Editing a Minibinder Against a CHRD Domain Protein

The target is a CHRD domain-containing protein from Imperialibacter, and the sequence used here may be a single domain of it.

Target sequence: MKKHHILVLAIGMLAMVSCKDEEADPAALTGKSVTYSLFTGSNDWGYQGEVTFSERNDGLAVIGIKLDGPTGTSKFPAHLHFGQYSIEADMAAMLNPVDAATGEGKTLLTQLTNGDEISYAELINFDGHIKVHLGDGDNKSLILVYGNVGSNPTTANAANVANCASW

The binding site spans strands and loops. The target's strands contribute His79, Met94, Thr107, Leu108 and His133, while its loops supply Lys75, Pro77, Asn96, Pro97, Lys140 and Ser141, among others. The binder is a helical miniprotein of 73 residues.

Starting design: SLKGLSTKEIIREAKKLMVKMNEYYEKGEMTSEEEDDFFETMELHNDFQEEGKLPDELDELFEKHKKKFLGLQ

At the outset, binder residues Met18 and Asn22 in helix 1 and Phe38 and Met42 in helix 2 gather around target Met94. Each step edits the parent, meaning the best design so far. All structures here are computed, so read every effect on binding as a prediction, not a measurement.

Step 1. Lys15Arg + Asn22Ser lowers predicted affinity. In the parent's first helix, Lys15 grazes target Gln111 and Asn22 rests against target Met94. The variant cannot be placed reliably on the target, so its contacts are unknown. The smaller serine may cover Met94 less well, but the effects of the two edits cannot be separated. The parent stays.

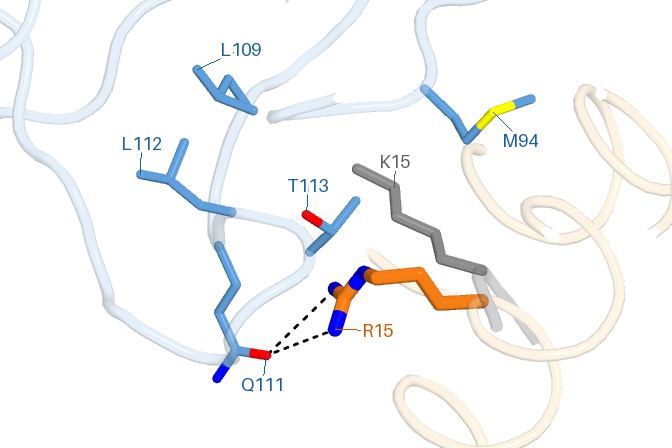
Lys15Arg is shown with the old side chain in gray, the new one in orange, and target residues including Gln111, Leu112 and Thr113 in blue. In every panel, a dashed line is a polar contact in that particular model; the text counts only contacts that most of the models share.

Step 2. Tyr25Met underperforms in silico and is dropped. The helix 1 tyrosine lies against target Pro77, Gly135 and Lys140 and hydrogen-bonds to the Gly135 backbone. With methionine, no dependable binding arrangement emerges. A flexible chain is probably a poor substitute for a flat ring against proline and the aliphatic part of lysine.

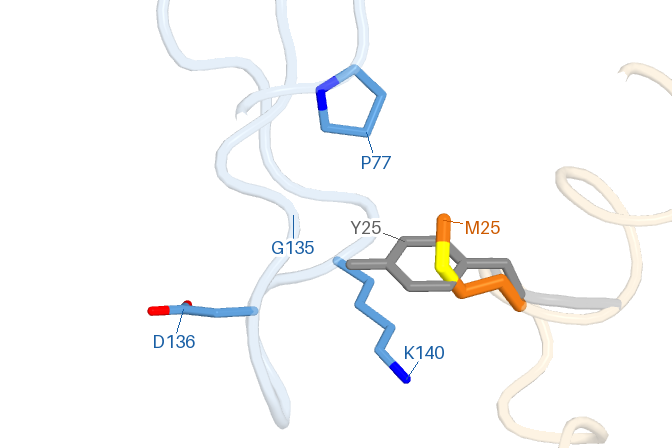
Tyr25Met is overlaid on the parent's pose beside target Pro77, Gly135 and Lys140.

Step 3. Met42Val is expected to enhance affinity. The binder's methionine touches target Met94 and Pro97, whereas valine touches only Met94. Helix 1 gains contacts, however: binder Lys15 reaches target Thr113, binder Glu26 meets target Ser141, and binder Tyr25 hydrogen-bonds to the backbone of target Leu134. A compact hydrophobic side chain may let the whole binder settle more closely. This variant becomes the parent.

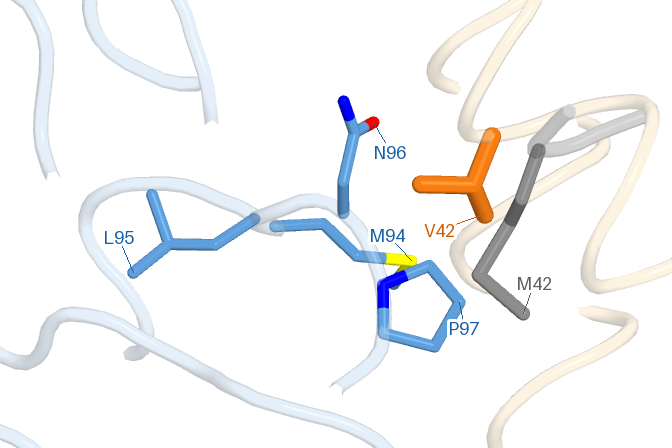
Met42Val is shown with target Met94, Leu95, Asn96 and Pro97.

Step 4. Glu43Tyr + Asp47Thr leaves predicted affinity about the same. In helix 2, Glu43 forms a salt bridge with target Lys75 and lies against target Asn96 and Pro97; tyrosine merely brushes Asn96. Binder position 47 makes no lasting contact in either form. The salt bridge appears dispensable, as can happen when water competes for surface charges. Neither edit is kept.

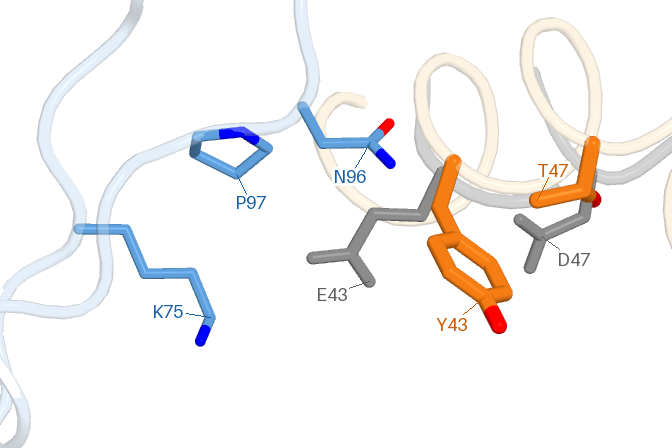
Glu43Tyr + Asp47Thr is shown with target Lys75, Asn96 and Pro97.

Step 5. Glu13Leu performs much like the parent in silico and is not adopted. Neither side chain at this helix 1 position engages the target steadily, which probably explains why exchanging a charge for a hydrocarbon matters so little. Binder Glu26 loses its contact with target Ser141 at no evident cost.

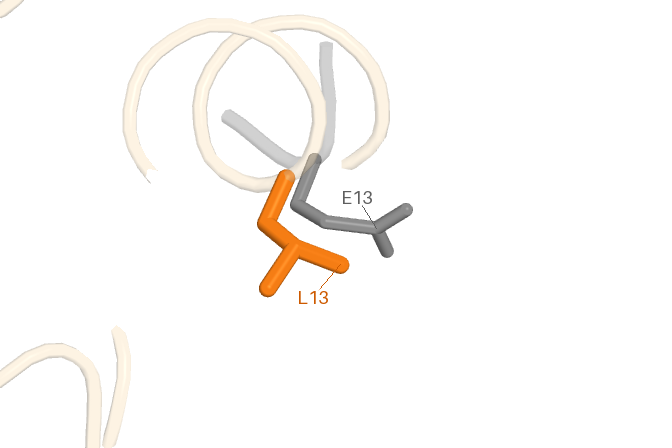
Glu13Leu is shown with no target residue near enough to draw.

Step 6. With Tyr25Phe + Glu43Leu, predicted affinity is essentially unchanged. Phenylalanine gives up the hydrogen bond to target Leu134 but sits against target Pro77, Gly135 and Lys140. Leucine keeps contact with target Asn96 while losing Pro97 and the Lys75 salt bridge. Set beside step 2, this suggests that the ring of binder Tyr25 matters more than its hydroxyl. The parent is retained.

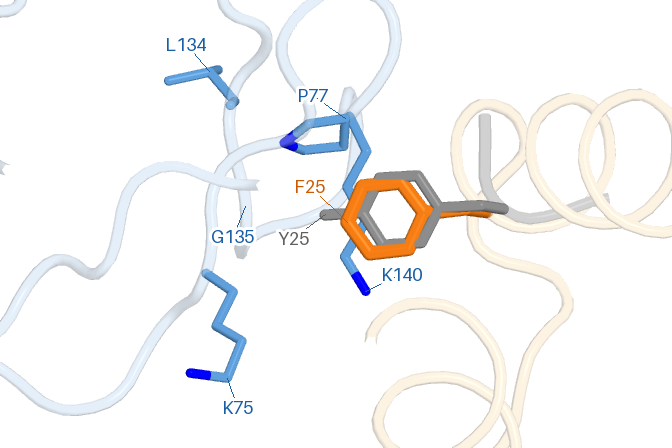
Tyr25Phe is shown among target Pro77, Leu134, Gly135 and Lys140.

Step 7. Val42Ser is expected to reduce affinity sharply. The binder's valine presses against target Met94, while the serine variant has no reliable modeled placement. Small size alone therefore seems insufficient here. The position probably needs nonpolar surface, since a hydroxyl beside methionine would shed water with little compensation. Valine stays.

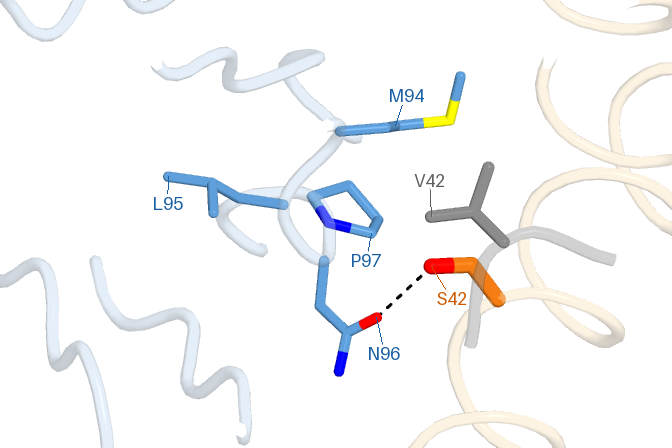
Val42Ser is shown beside target Met94, Leu95, Asn96 and Pro97.

Step 8. Lys15Ile + Asn22Asp + Gln49Thr outperforms the parent in silico. Binder Ile15 keeps contact with target Thr113 but loses lysine's hydrogen bonds to target Gln111 and the Leu112 backbone. Binder Asp22, like the parent's asparagine, hydrogen-bonds to target His79 and touches Met94. In helix 2, Thr49 still meets target Thr110, without glutamine's hydrogen bond. These contacts do not explain the gain. A carboxylate may be a better partner for histidine, but no edit is tested alone. All three carry forward.

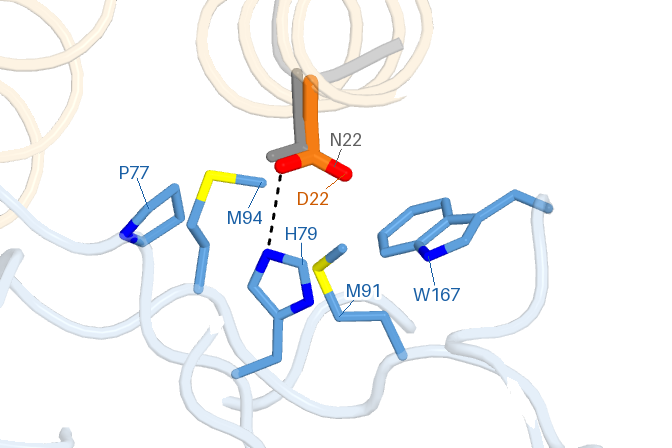
Asn22Asp is shown with target Pro77, His79, Met91 and Met94.

Step 9. For Tyr25Asp, predicted affinity is much lower. The tyrosine's contacts with target Pro77, Lys140 and Leu134 disappear, and the binder adopts a different pose in which its Asp25 lies near the like charge of target Asp138. Losing the ring plausibly unseats the binder, and repulsion may make the alternative pose unfavorable too. The edit is discarded.

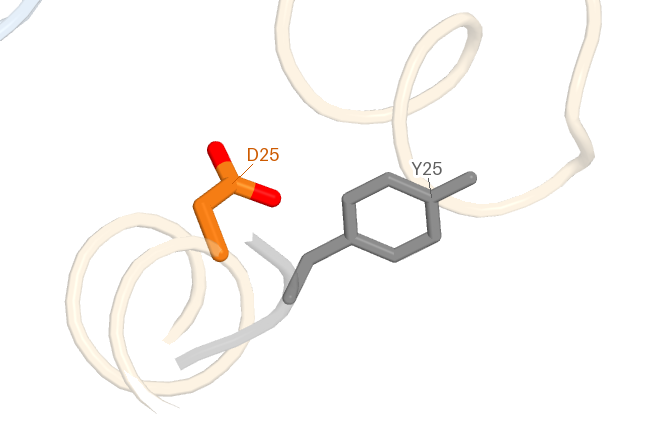
Tyr25Asp is shown with the parent overlaid on the new pose and no target residue near enough to draw.

Step 10. Ala14Asn + Glu50Val gives much higher predicted affinity. Position 14 in helix 1 has no steady target contact before or after. In helix 2, valine gives up glutamate's salt bridge with target Arg56 and stays against target Leu108. Elsewhere, binder Glu26 gains contact with target His133. A hydrophobic partner for Leu108 is a plausible explanation, although a contribution from binder Asn14 cannot be excluded. Both edits enter the parent.

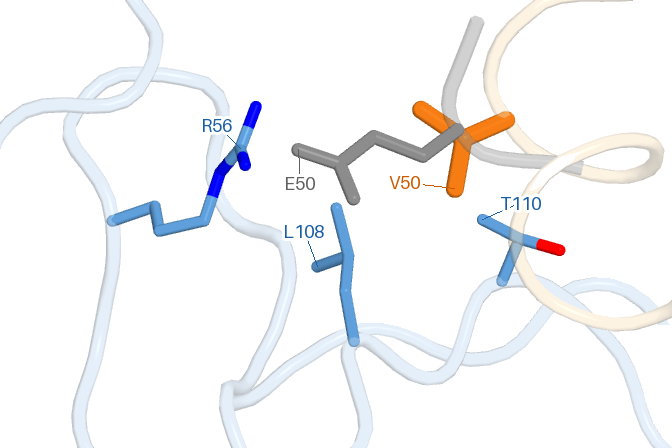
Glu50Val is shown with target Arg56, Leu108 and Thr110.

Step 11. Ile11Val + Asp22Glu + Glu26Thr roughly matches the parent in silico. All three edits lie in helix 1. Val11 only skims target Gln111, which isoleucine contacts more fully. Binder Glu22 preserves the hydrogen bond to target His79 and leans on that residue instead of Met94. Binder Thr26 still touches target Ser141 but loses glutamate's hydrogen bonds to target His133 and the Ser141 backbone. These changes may be individually mild or may offset one another. None is kept.

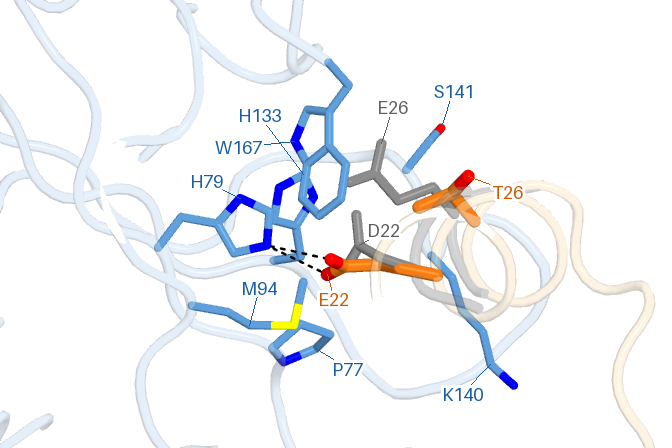
Asp22Glu + Glu26Thr is shown with target His79, Met94, His133 and Ser141.

Step 12. Tyr25Val underperforms by a wide margin in silico. The parent's ring spans target Pro77 and Lys140, with a hydrogen bond to the Leu134 backbone, whereas the variant finds no convincing pose. Valine is hydrophobic but presumably too short to bridge these loops. The binder keeps its tyrosine.

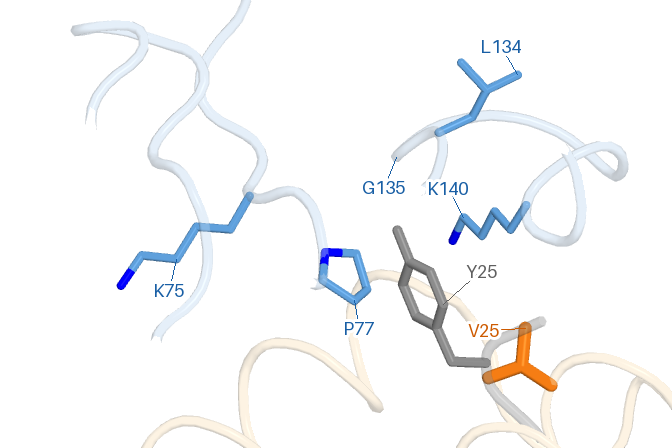
Tyr25Val is overlaid on the parent's pose near target Pro77, Leu134 and Lys140.

Step 13. Asn46Leu is expected to reduce affinity greatly. This helix 2 asparagine hydrogen-bonds to target Asn96 and the backbone of target Met94, and also touches Thr107. Leucine, though similar in shape, offers only packing against target Leu95, Asn96 and Thr107, probably leaving polar groups covered but unpaired. Binder Glu26 also loses its packing against target His133, as does binder Glu43 against target Asn96 and Pro97. Asparagine is retained.

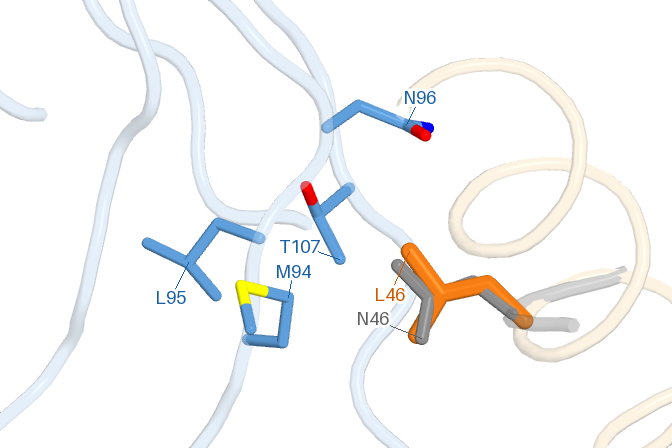
Asn46Leu is shown with target Met94, Leu95, Asn96 and Thr107.

Step 14. After Phe39Tyr + Glu43Arg, predicted affinity is far lower. In helix 2, Phe39 lies against target Lys75, Pro77 and Pro97, and tyrosine loses Pro77. Binder Arg43 forfeits the Lys75 salt bridge and scarcely reaches target Asn96, while binder Glu26 loses contacts with target His133 and Ser141. Because steps 4 and 6 tolerate losing the bridge, likelier causes are the added hydroxyl, a positive charge near Lys75, or both. The parent stands.

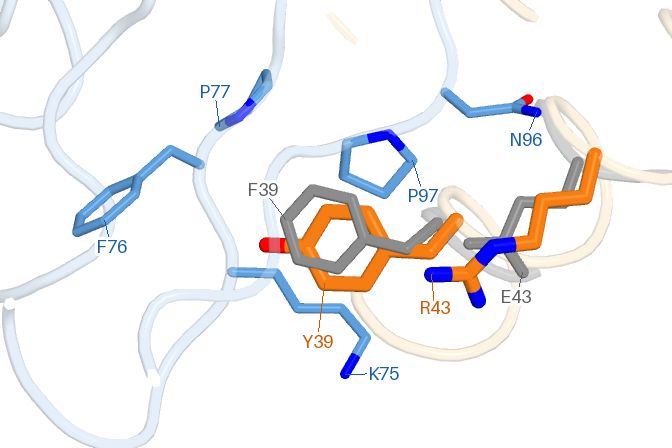
Phe39Tyr + Glu43Arg is shown with target Lys75, Pro77, Asn96 and Pro97.

Step 15. Asp22Asn + Tyr25Phe + Glu26Lys strongly underperforms in silico and is set aside. Binder Asn22 touches target Met94 but here lacks the His79 hydrogen bond. Binder Phe25 keeps its ring contacts without bonding to target Leu134. Binder Lys26 loses glutamate's hydrogen bonds to target His133 and Ser141, and only grazes Lys140 and Ser141. Asn22 and Phe25 are tolerated in earlier designs, so charge reversal near target Lys140 is a reasonable suspect, though it is not isolated.

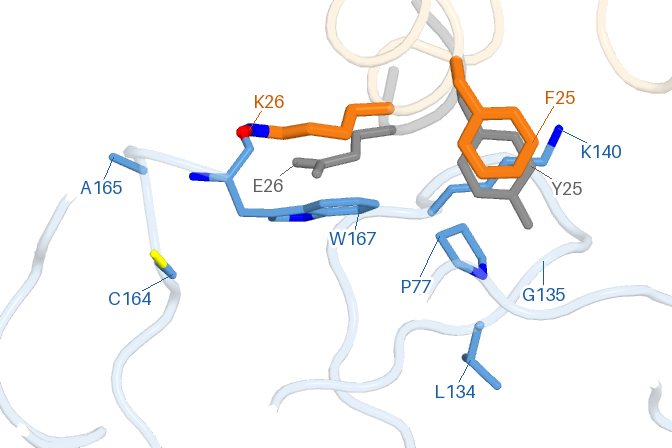
Tyr25Phe + Glu26Lys is shown with target Pro77, Leu134, Gly135 and Lys140.

Step 16. Asp22Ser lowers predicted affinity. The binder's aspartate hydrogen-bonds to target His79 and rests against Met94, whereas serine makes only glancing contact with target His79, Met91 and Met94. Serine is polar but appears too short for this role, which may also account for part of the loss in step 1. Aspartate stays.

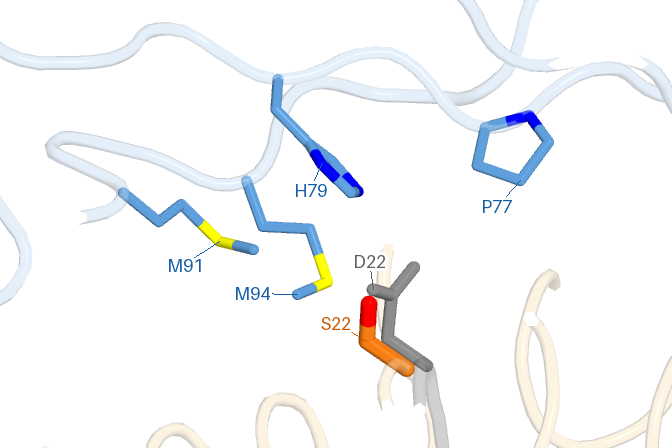
Asp22Ser is shown with target Pro77, His79, Met91 and Met94.

Step 17. Glu35Trp is expected to reduce affinity substantially and is rejected. This helix 2 glutamate forms a salt bridge with target Lys140, and the tryptophan variant cannot be positioned with confidence. The bridge may hold Lys140 against binder Tyr25, or the bulky indole may simply not fit. One substitution cannot distinguish these explanations.

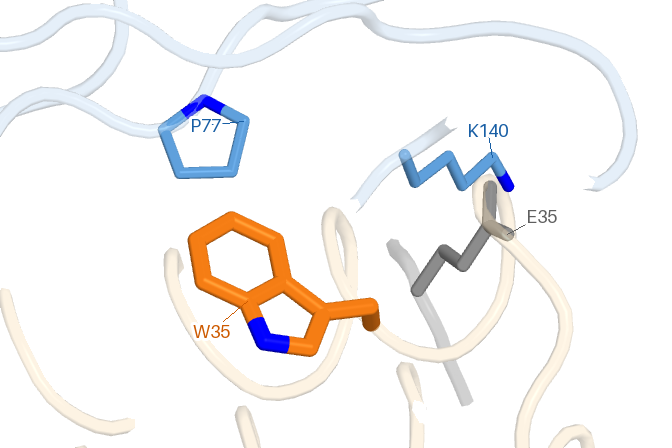
Glu35Trp is overlaid on the parent's pose beside target Pro77 and Lys140.

The best design overall is the one made in step 10, carrying Ala14Asn + Lys15Ile + Asn22Asp + Met42Val + Gln49Thr + Glu50Val. Its predicted affinity is far higher than that of the starting design, and its interface is modeled with confidence.

Final design: SLKGLSTKEIIRENIKLMVKMDEYYEKGEMTSEEEDDFFETVELHNDFTVEGKLPDELDELFEKHKKKFLGLQ

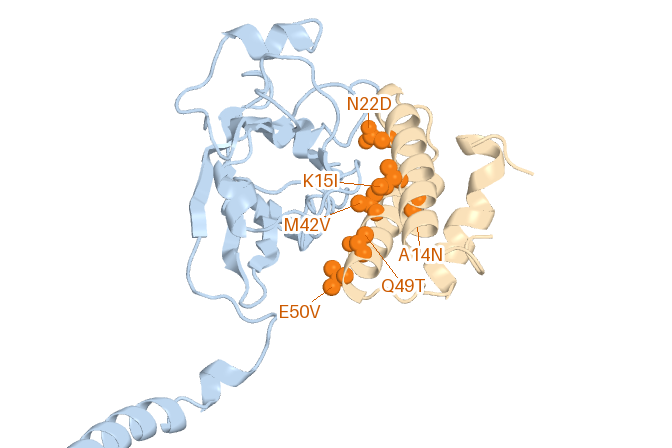
The final complex is shown with the target in pale blue, the binder in pale orange, and side chains that differ from the start as orange spheres.

Against this target, the predictions favor a binder that surrounds target Met94 with nonpolar side chains, here Met18, Phe38 and a compact Val42. They also favor an aromatic ring at binder position 25, against target Pro77 and Lys140. Binder Val50 against target Leu108 and binder Phe39 against target Pro77 and Pro97 appear suitable too, although that evidence comes from combined edits.

Among polar contacts, the predictions favor an acidic residue at binder position 22 that reaches target His79, asparagine at 46 for target Asn96 and the Met94 backbone, and glutamate at 35 for target Lys140. Binder Glu26 suits target His133 and Ser141, with threonine tolerated in one combination, while position 43 can do without its salt bridge. The predictions disfavor serine at binder positions 22 and 42, a nonaromatic residue at 25, leucine at 46 and tryptophan at 35. Less certainly, they disfavor positive charge at 26 or 43, where the target presents lysines of its own.